The target is a carrier domain-containing protein from Actinomycetes.

Target sequence: MWDESFGELLRKHLPLLESGDELTPDLSLRDFGLDSMGMVSLLSSLEDMYGVRFVDDALNDDNFATPETLWNALAAMR

Starting nanobody binder, numbered sequentially along the chain: QVQLQESGGGLVQAGGSLRLSCAASGSSSGIKIGGWYRQAPGKQREFVAISYRDLKFYAGSVKGRFTISRDNAKNTVYLQMNSLEPEDTAVYYCNVLIANVQYWGQGTQVTVSA

Co-folded model of the target and the binder:
């Protein structure tokens, strides 16, 4: 699915996901605390970590909905 | 050691304009993400605007009236506030990300009179 670094980074931006909880592919990022500030911070970290650059079309609610949709959007840009 | 200096607040009549500034010093790294937040009395702090690279994001309540910008040479983030309304009255806080660390300003009061 996604690599360990992606999962660790995503957990840092989900304040409502407890350390014992599973980061599932369909987990709602918004429901677990990803807000507008968190999204921009997460975006910048992903760009640095994977050497990609999100464009306006990639910055949408569908791509940032779940770990799986975000990972797929990231993979499509690599 | 990073220090933030906010300025530009004050008292203005409805319909007026103010420009807030937030200058960062004490780091060889520049501002990566710059933003503004505000807190009115008795309310929770709320997002106003964020600037990242060529991307800018605004709260719906300020879109079209406020403009965030940056001057990378001065390591400074600005918030141009036009068409101010009494509901914009709040303490405005600068928030910046520099070298993966978030820093908050001390806050500057903006008061909009009818």
């Amino acid at each position: 699915m996604w690599d360990e670094s992606f999962g660790e980074l995503l957990r840092k931006h989900l304040p409502l996901l407890e350390s014992g909880d599973e980061l599932t592919p369909d987990l709602s990022l918004r429901d677990f605390g990803l807000d507008s500030m968190g999204m921009v911070s997460l975006l910048s970290s992903l760009e640095d970590m994977y050497g990609v650059r999100f464009v306006d079309d990639a910055l949408n609610d569908d791509n940032f909905a779940t770990p799986e949709t975000l990972w797929n959007a990231l993979a499509a840009m690599r | 050691q990073v220090q933030l200096q906010e300025s530009g607040g004050g008292l203005v009549q409805a319909g007026g304009s103010l420009r807030l500034s937030c200058a960062a010093s004490g780091s060889s790294s520049g501002i990566k993400i710059g933003g503004w937040y505000r807190q009115a009395p008795g309310k929770q702090r709320e997002f106003v605007a964020i600037s990242y690279r060529d991307l800018k994001f605004y709260a719906g309540s300020v879109k079209g009236r406020f403009t965030i910008s940056r001057d990378n040479a001065k390591n400074t983030v600005y918030l141009q506030m036009n068409s101010l309304e009494p509901e914009d009255t709040a303490v405005y806080y600068c928030n910046v990300l520099i070298a993966n660390v978030q820093y908050w300003g001390q806050g500057t009061q903006v008061t909009v009179s009818a």

Every binding outcome here is a prediction drawn from computed structures, not a measurement.

Does the variant Lys32Thr, Leu55Trp, Phe57Ile, Gln102Glu represent an improvement in binding? In the starting binder, Lys32 forms a salt bridge with target Asp48, Leu55 packs against target Leu59, Phe57 meets target Val40, and Gln102 grazes target Met37.

Prediction: No, a large regression. The variant has no reliable pose, and none of the four mutations can be blamed individually.

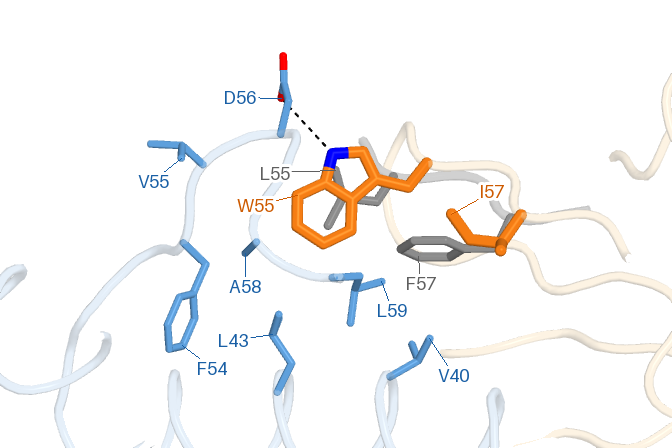
Leu55Trp and Phe57Ile near target Val40, Leu43 and Leu59, with old side chains gray, new ones orange and target residues blue. Dashes in these pictures mark polar contacts in a single prediction; the text follows the consensus of the predictions, so the two can differ.

What's the verdict on Ile33Thr, Tyr52Glu, Leu55Phe and Asn95Val? Binder Ile33 touches target Val40, Leu55 target Leu59, and Asn95 target Met37. Binder Tyr52 lies across target Val40, Leu43, Ser44 and Glu47, hydrogen-bonding to the last.

Prediction: Unfavourable, with much weaker binding and no dependable placement. Exchanging an aromatic ring for a negative charge beside target Glu47 is one plausible cause among several.

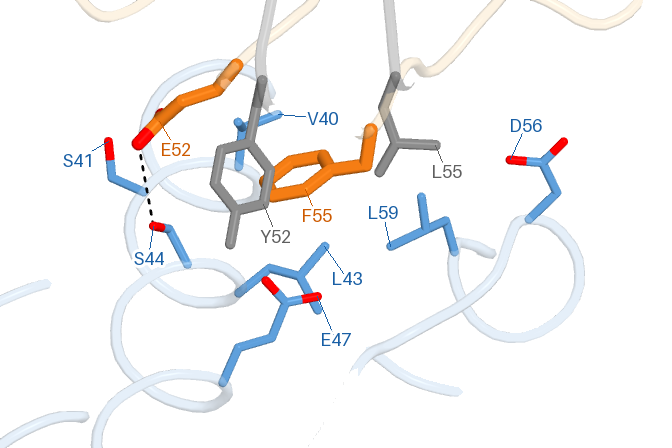
Tyr52Glu and Leu55Phe with target Val40, Leu43, Ser44, Glu47 and Leu59.

Do Lys32Asp, Leu97Glu and Gln102His improve or worsen binding? Binder Lys32 pairs with target Asp48, while in CDR3, Leu97 and Gln102 only brush target Ser44 and Met37, respectively.

Prediction: They improve it, and this becomes the working design. Asp32 and Glu97 make no lasting contact, but His102 packs against target Met37. Binder Tyr37 gains a hydrogen bond to target Ser36, and Leu55 reaches target Leu43 and Phe54. Binder Ile50 loses target Met37, and Tyr52 loses target Glu47. The new packing may outweigh the losses, though no mutation alone earns the credit.

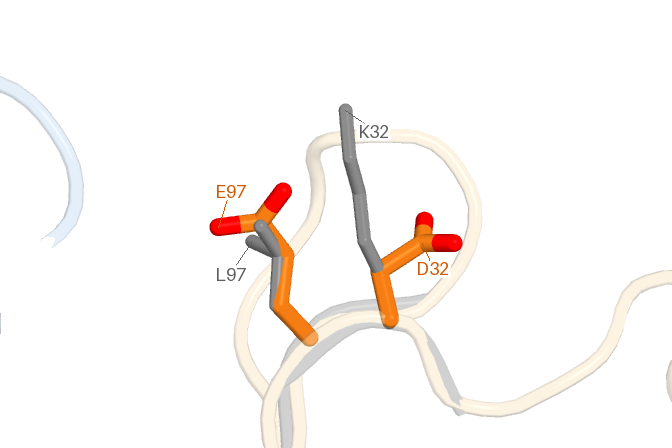
Lys32Asp and Leu97Glu, with the old binder laid onto the new pose and no target residue close enough to draw.

Does Phe57Arg strengthen binding? In the working design, this CDR2 phenylalanine rests against target Met39, Leu59, Asn60 and Asp61.

Prediction: No, binding gets weaker. Arg57 keeps target Met39, forms a salt bridge with Asp61 and hydrogen-bonds to Ser36, but sits near the target's positive Arg30. Binder Tyr37 loses its hydrogen bond, and Asn95 and Trp104 lose target Met37. Repulsion and lost packing probably outweigh the new bonds.

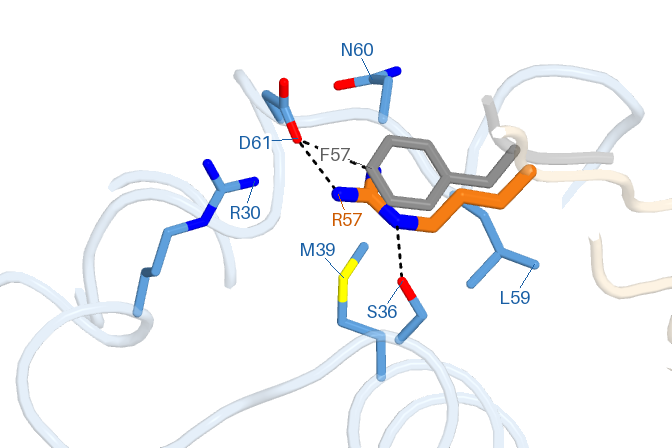
Phe57Arg among target Arg30, Ser36, Met39, Leu59 and Asp61.

Should the combination Tyr52Gly, Arg53Lys and Phe57His be avoided? Binder Tyr52 covers target Val40, Leu43 and Ser44, hydrogen-bonding to the serine. Binder Arg53 pairs with target Glu47 and bonds to the target Phe54 backbone, while Phe57 lies against target Met39 and Leu59 through Asp61.

Prediction: Yes, binding drops sharply, with no convincing pose. Glycine removes a broad packing surface, but the other CDR2 mutations could also contribute.

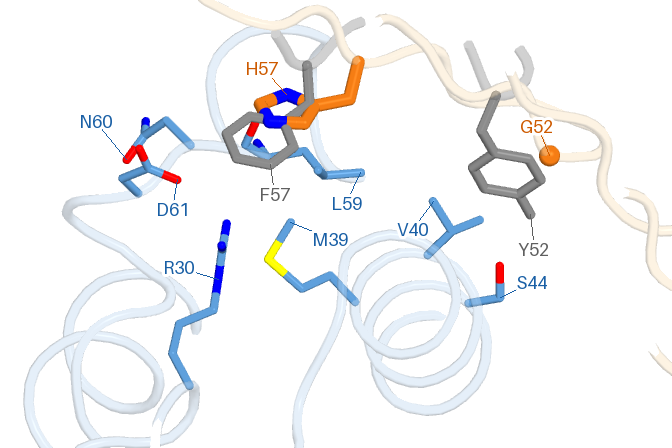
Phe57His and Tyr52Gly with target Met39, Val40, Ser44 and Leu59.

Is the variant Ile33Leu, Lys56Leu, Asn95Val an improvement? Binder Ile33 contacts target Val40, Lys56 skims target Leu59, and Asn95 contacts target Met37.

Prediction: No, a severe regression, leaving the binder's position uncertain. Added hydrophobicity does not guarantee a fit. Asn95Val also appears in an earlier large loss, but always alongside other mutations.

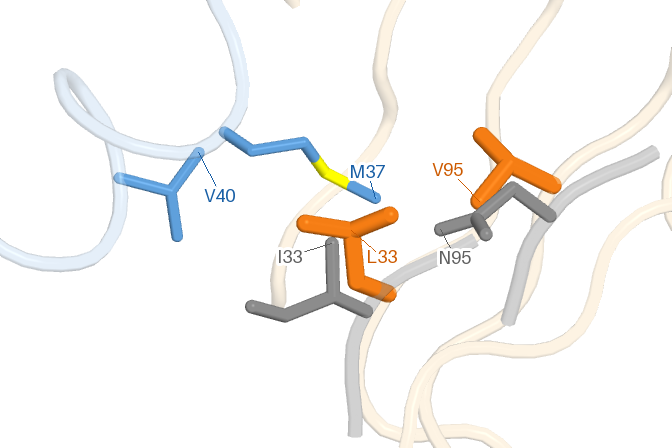
Ile33Leu and Asn95Val beside target Met37 and Val40.

What's the verdict on Phe57Lys? It replaces the binder ring that contacts target Met39, Leu59, Asn60 and Asp61.

Prediction: Unfavourable, with weaker binding. Lys57 keeps target Met39 and Leu59 and pairs with Asp61, yet also approaches target Arg30. Binder Tyr37 again loses its bond to target Ser36. As with arginine, a flexible positive chain seems a poor substitute for the ring.

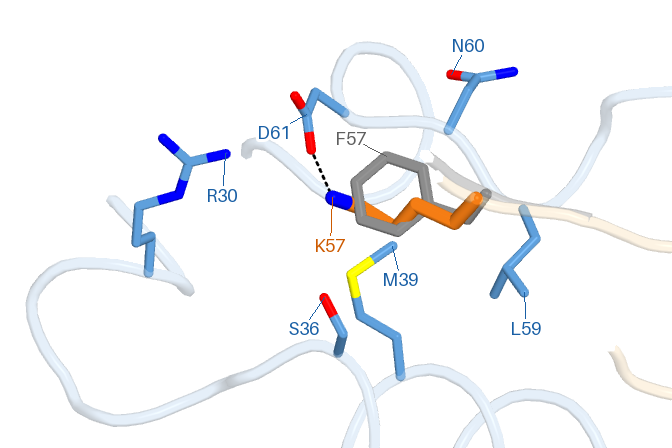
Phe57Lys among target Arg30, Met39, Leu59 and Asp61.

Does Arg53Glu improve or worsen binding? Binder Arg53, although close to the target's own Arg53, makes a salt bridge with target Glu47 and a hydrogen bond to the target Phe54 backbone.

Prediction: It worsens it greatly, and no trustworthy pose emerges. Glutamate would repel target Glu47 and cannot donate a hydrogen bond, which likely outweighs any attraction to the target's arginine.

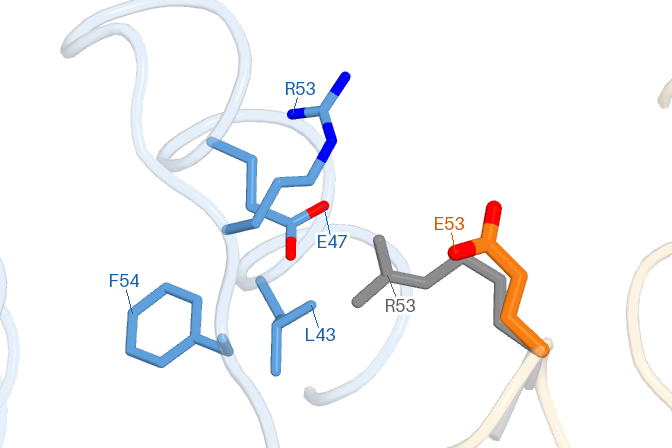
Arg53Glu near target Leu43, Glu47, Arg53 and Phe54, with the variant laid onto the earlier design's pose.

Does Phe57Tyr strengthen binding? It adds a hydroxyl to the binder ring lying against target Met39, Leu59, Asn60 and Asp61.

Prediction: No, binding stays about the same, so the working design keeps phenylalanine. Tyr57 hydrogen-bonds to target Arg30 and Asp61 and packs against Ser36, Met39, Leu59 and Asp61. The new bonds may only repay the cost of taking these polar groups out of water.

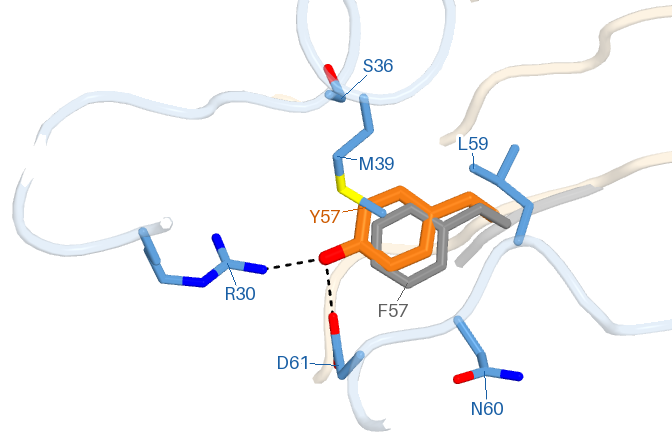
Phe57Tyr among target Arg30, Ser36, Met39, Leu59 and Asp61.

Should Tyr52Pro, Asp54Glu, Leu55Arg and Phe57Tyr together be avoided? In the binder's CDR2, Tyr52 covers target Val40, Leu43 and Ser44, and Asp54 grazes target Asp56. Binder Leu55 nestles among target Leu43, Phe54, Val55 and Leu59, with Phe57 against target Met39 and its neighbours.

Prediction: Yes, binding falls steeply and the pose is unresolved. Phe57Tyr is neutral alone, so suspicion falls elsewhere: proline may distort the loop, and arginine puts charge in a hydrophobic patch.

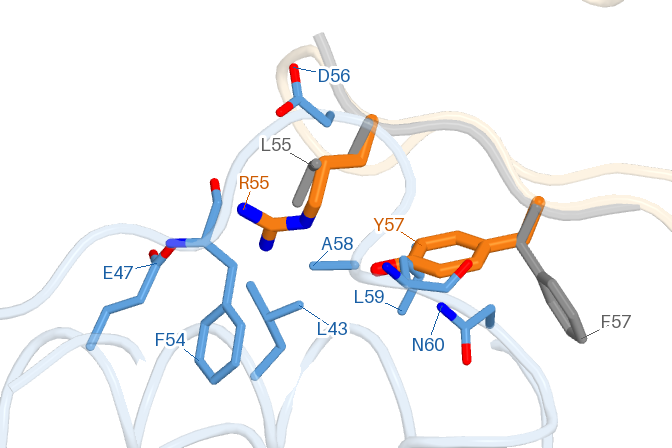
Phe57Tyr and Leu55Arg near target Leu43, Phe54, Leu59 and Asn60, with the variant laid onto the earlier design's pose.

Does Leu55Ser represent an improvement? Binder Leu55 sits against target Leu43, Phe54, Val55 and Leu59.

Prediction: No, a large regression, with no credible pose. Small, polar serine probably leaves this hydrophobic patch uncovered, suggesting that leucine is an anchor.

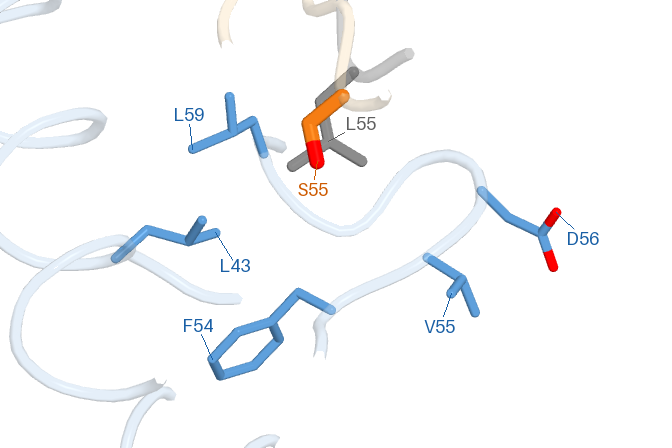
Leu55Ser facing target Leu43, Phe54, Val55 and Leu59.

What's the verdict on Ile33Val? This CDR1 isoleucine packs against target Val40.

Prediction: Favourable: binding improves, and Val33 joins the working design. It touches the same target valine, so the contacts do not explain the gain. The shorter branched side chain may simply fit more comfortably.

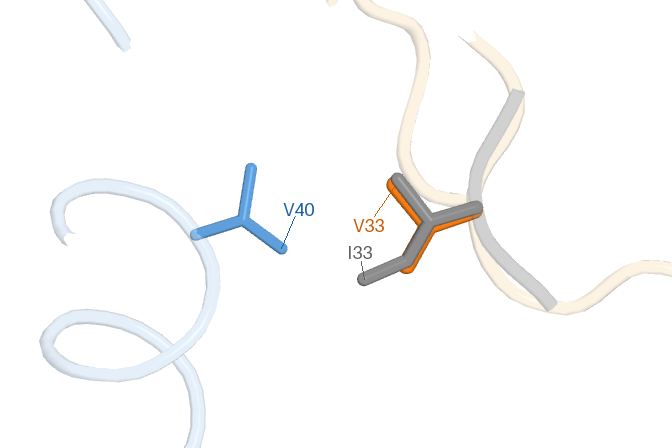
Ile33Val beside target Val40.

Do Ser28Thr, Phe57Tyr, Glu97Leu and Val101Thr improve or worsen binding? Of these binder residues, only Phe57 has steady contacts, with target Met39, Leu59, Asn60 and Asp61.

Prediction: They improve it, and all four are carried forward. Tyr57 keeps that packing and adds hydrogen bonds to target Arg30 and Asp61, while binder Ile50 regains target Met37. The other three, including the restored Leu97, make no steady contact. Since Phe57Tyr alone is neutral in the earlier design, the credit belongs to the combination.

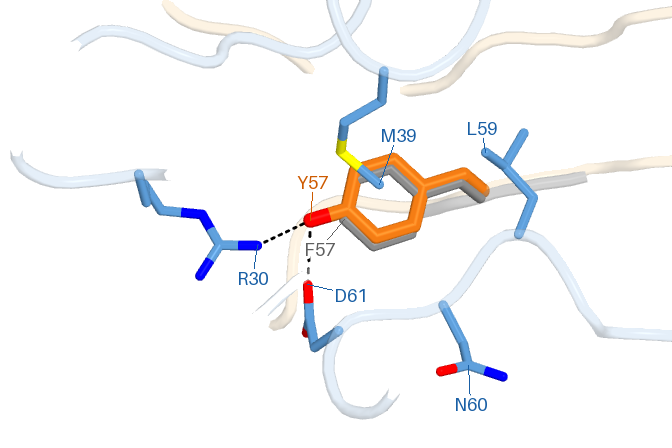
Phe57Tyr with target Arg30, Met39, Leu59, Asn60 and Asp61.

Do Tyr52Trp, Asp54Thr and Asn95Thr strengthen binding? Binder Tyr52 packs against target Val40, Leu43 and Ser44, Asp54 brushes target Asp56, and Asn95 contacts target Met37.

Prediction: No, binding gets much weaker. Trp52 and Thr54 keep their predecessors' contacts, but Thr95 only grazes target Met37. Binder Val33 loses target Val40, and Tyr37 loses target Ser36 and Met37. The bulkier ring or the change at 95 may unseat these residues.

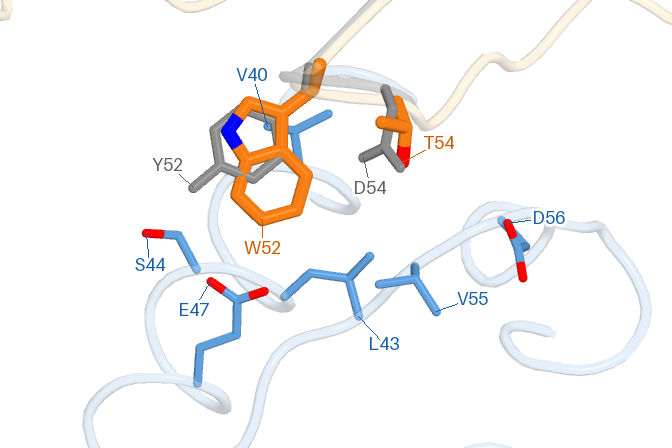
Tyr52Trp and Asp54Thr with target Val40, Leu43, Ser44 and Asp56.

Should His102Glu be avoided? Binder His102, in CDR3, packs against target Met37.

Prediction: Yes, binding drops. Glu102 hardly reaches that methionine, and binder Tyr37, Asn95 and Trp104 lose it too. New contacts from binder Val33 to target Met37 and from Tyr57 to target Ser36 do not compensate. A ring probably suits this nonpolar side chain better than a carboxylate does.

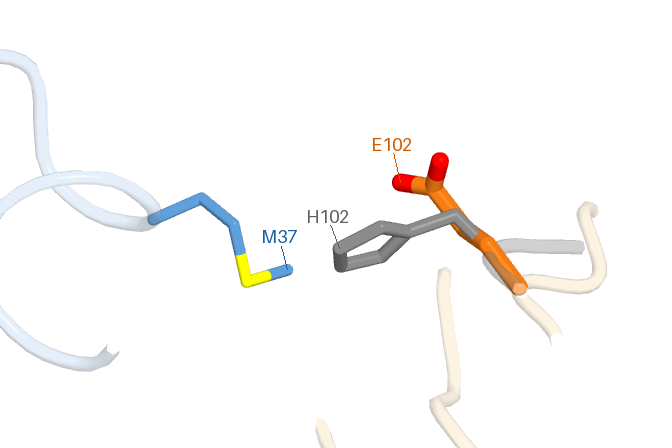
His102Glu beside target Met37.

Is Tyr57Trp an improvement? Binder Tyr57 hydrogen-bonds to target Arg30 and Asp61 and packs against target Met39, Leu59, Asn60 and Asp61.

Prediction: No, a major regression. Trp57 keeps the bond to target Asp61 and most of the packing, and adds target Ser36, but touches Arg30 without bonding. Binder Ile50 loses target Met37. Because phenylalanine is tolerated without a bond to Arg30, excess bulk is the likelier problem.

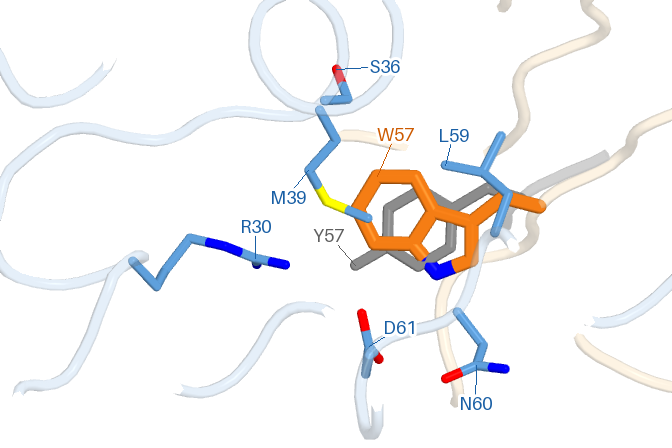
Tyr57Trp among target Arg30, Ser36, Met39, Leu59 and Asp61.

What's the verdict on Asp32Lys? Binder Asp32, in CDR1, has no steady target contact, and this mutation restores the starting residue.

Prediction: Unfavourable, with weaker binding, so Asp32 stays. Lys32 merely skims target Ser44 and does not recover its salt bridge with target Asp48. The contacts leave the preference for aspartate unexplained.

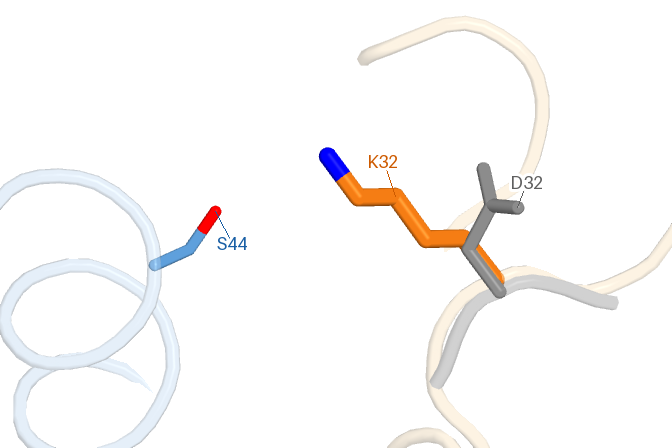
Asp32Lys near target Ser44.

The best design overall carries Ser28Thr, Lys32Asp, Ile33Val, Phe57Tyr, Val101Thr and Gln102His. It has a confidently modelled interface and is predicted to bind far better than the starting nanobody.

Final sequence: QVQLQESGGGLVQAGGSLRLSCAASGSTSGIDVGGWYRQAPGKQREFVAISYRDLKYYAGSVKGRFTISRDNAKNTVYLQMNSLEPEDTAVYYCNVLIANTHYWGQGTQVTVSA

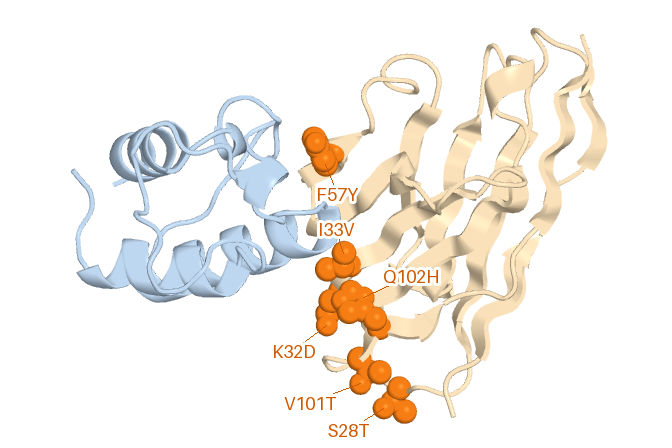
The final complex, with the target pale blue, the binder pale orange and side chains that differ from the start as orange spheres.

The predictions favour a binder whose CDR2 carries much of the interface. Binder position 55 suits hydrophobic leucine against target Leu43, Phe54, Val55 and Leu59. Position 53 suits arginine, which engages target Glu47 and the Phe54 backbone. Position 57 suits phenylalanine or tyrosine against target Met39 and Leu59, with tyrosine also bonding to Arg30 and Asp61. Binder Tyr52 covers target Val40, Leu43 and Ser44, though it is never mutated alone.

Beyond that loop, the predictions favour compact valine at binder position 33 against target Val40, and aspartate over lysine at 32. They also favour keeping target Met37 surrounded by binder Tyr37, Ile50, Asn95, His102 and Trp104, with Tyr37 hydrogen-bonded to target Ser36. They disfavour glutamate at binder positions 53 and 102, serine at 55, and either a positive charge or tryptophan's bulk at 57.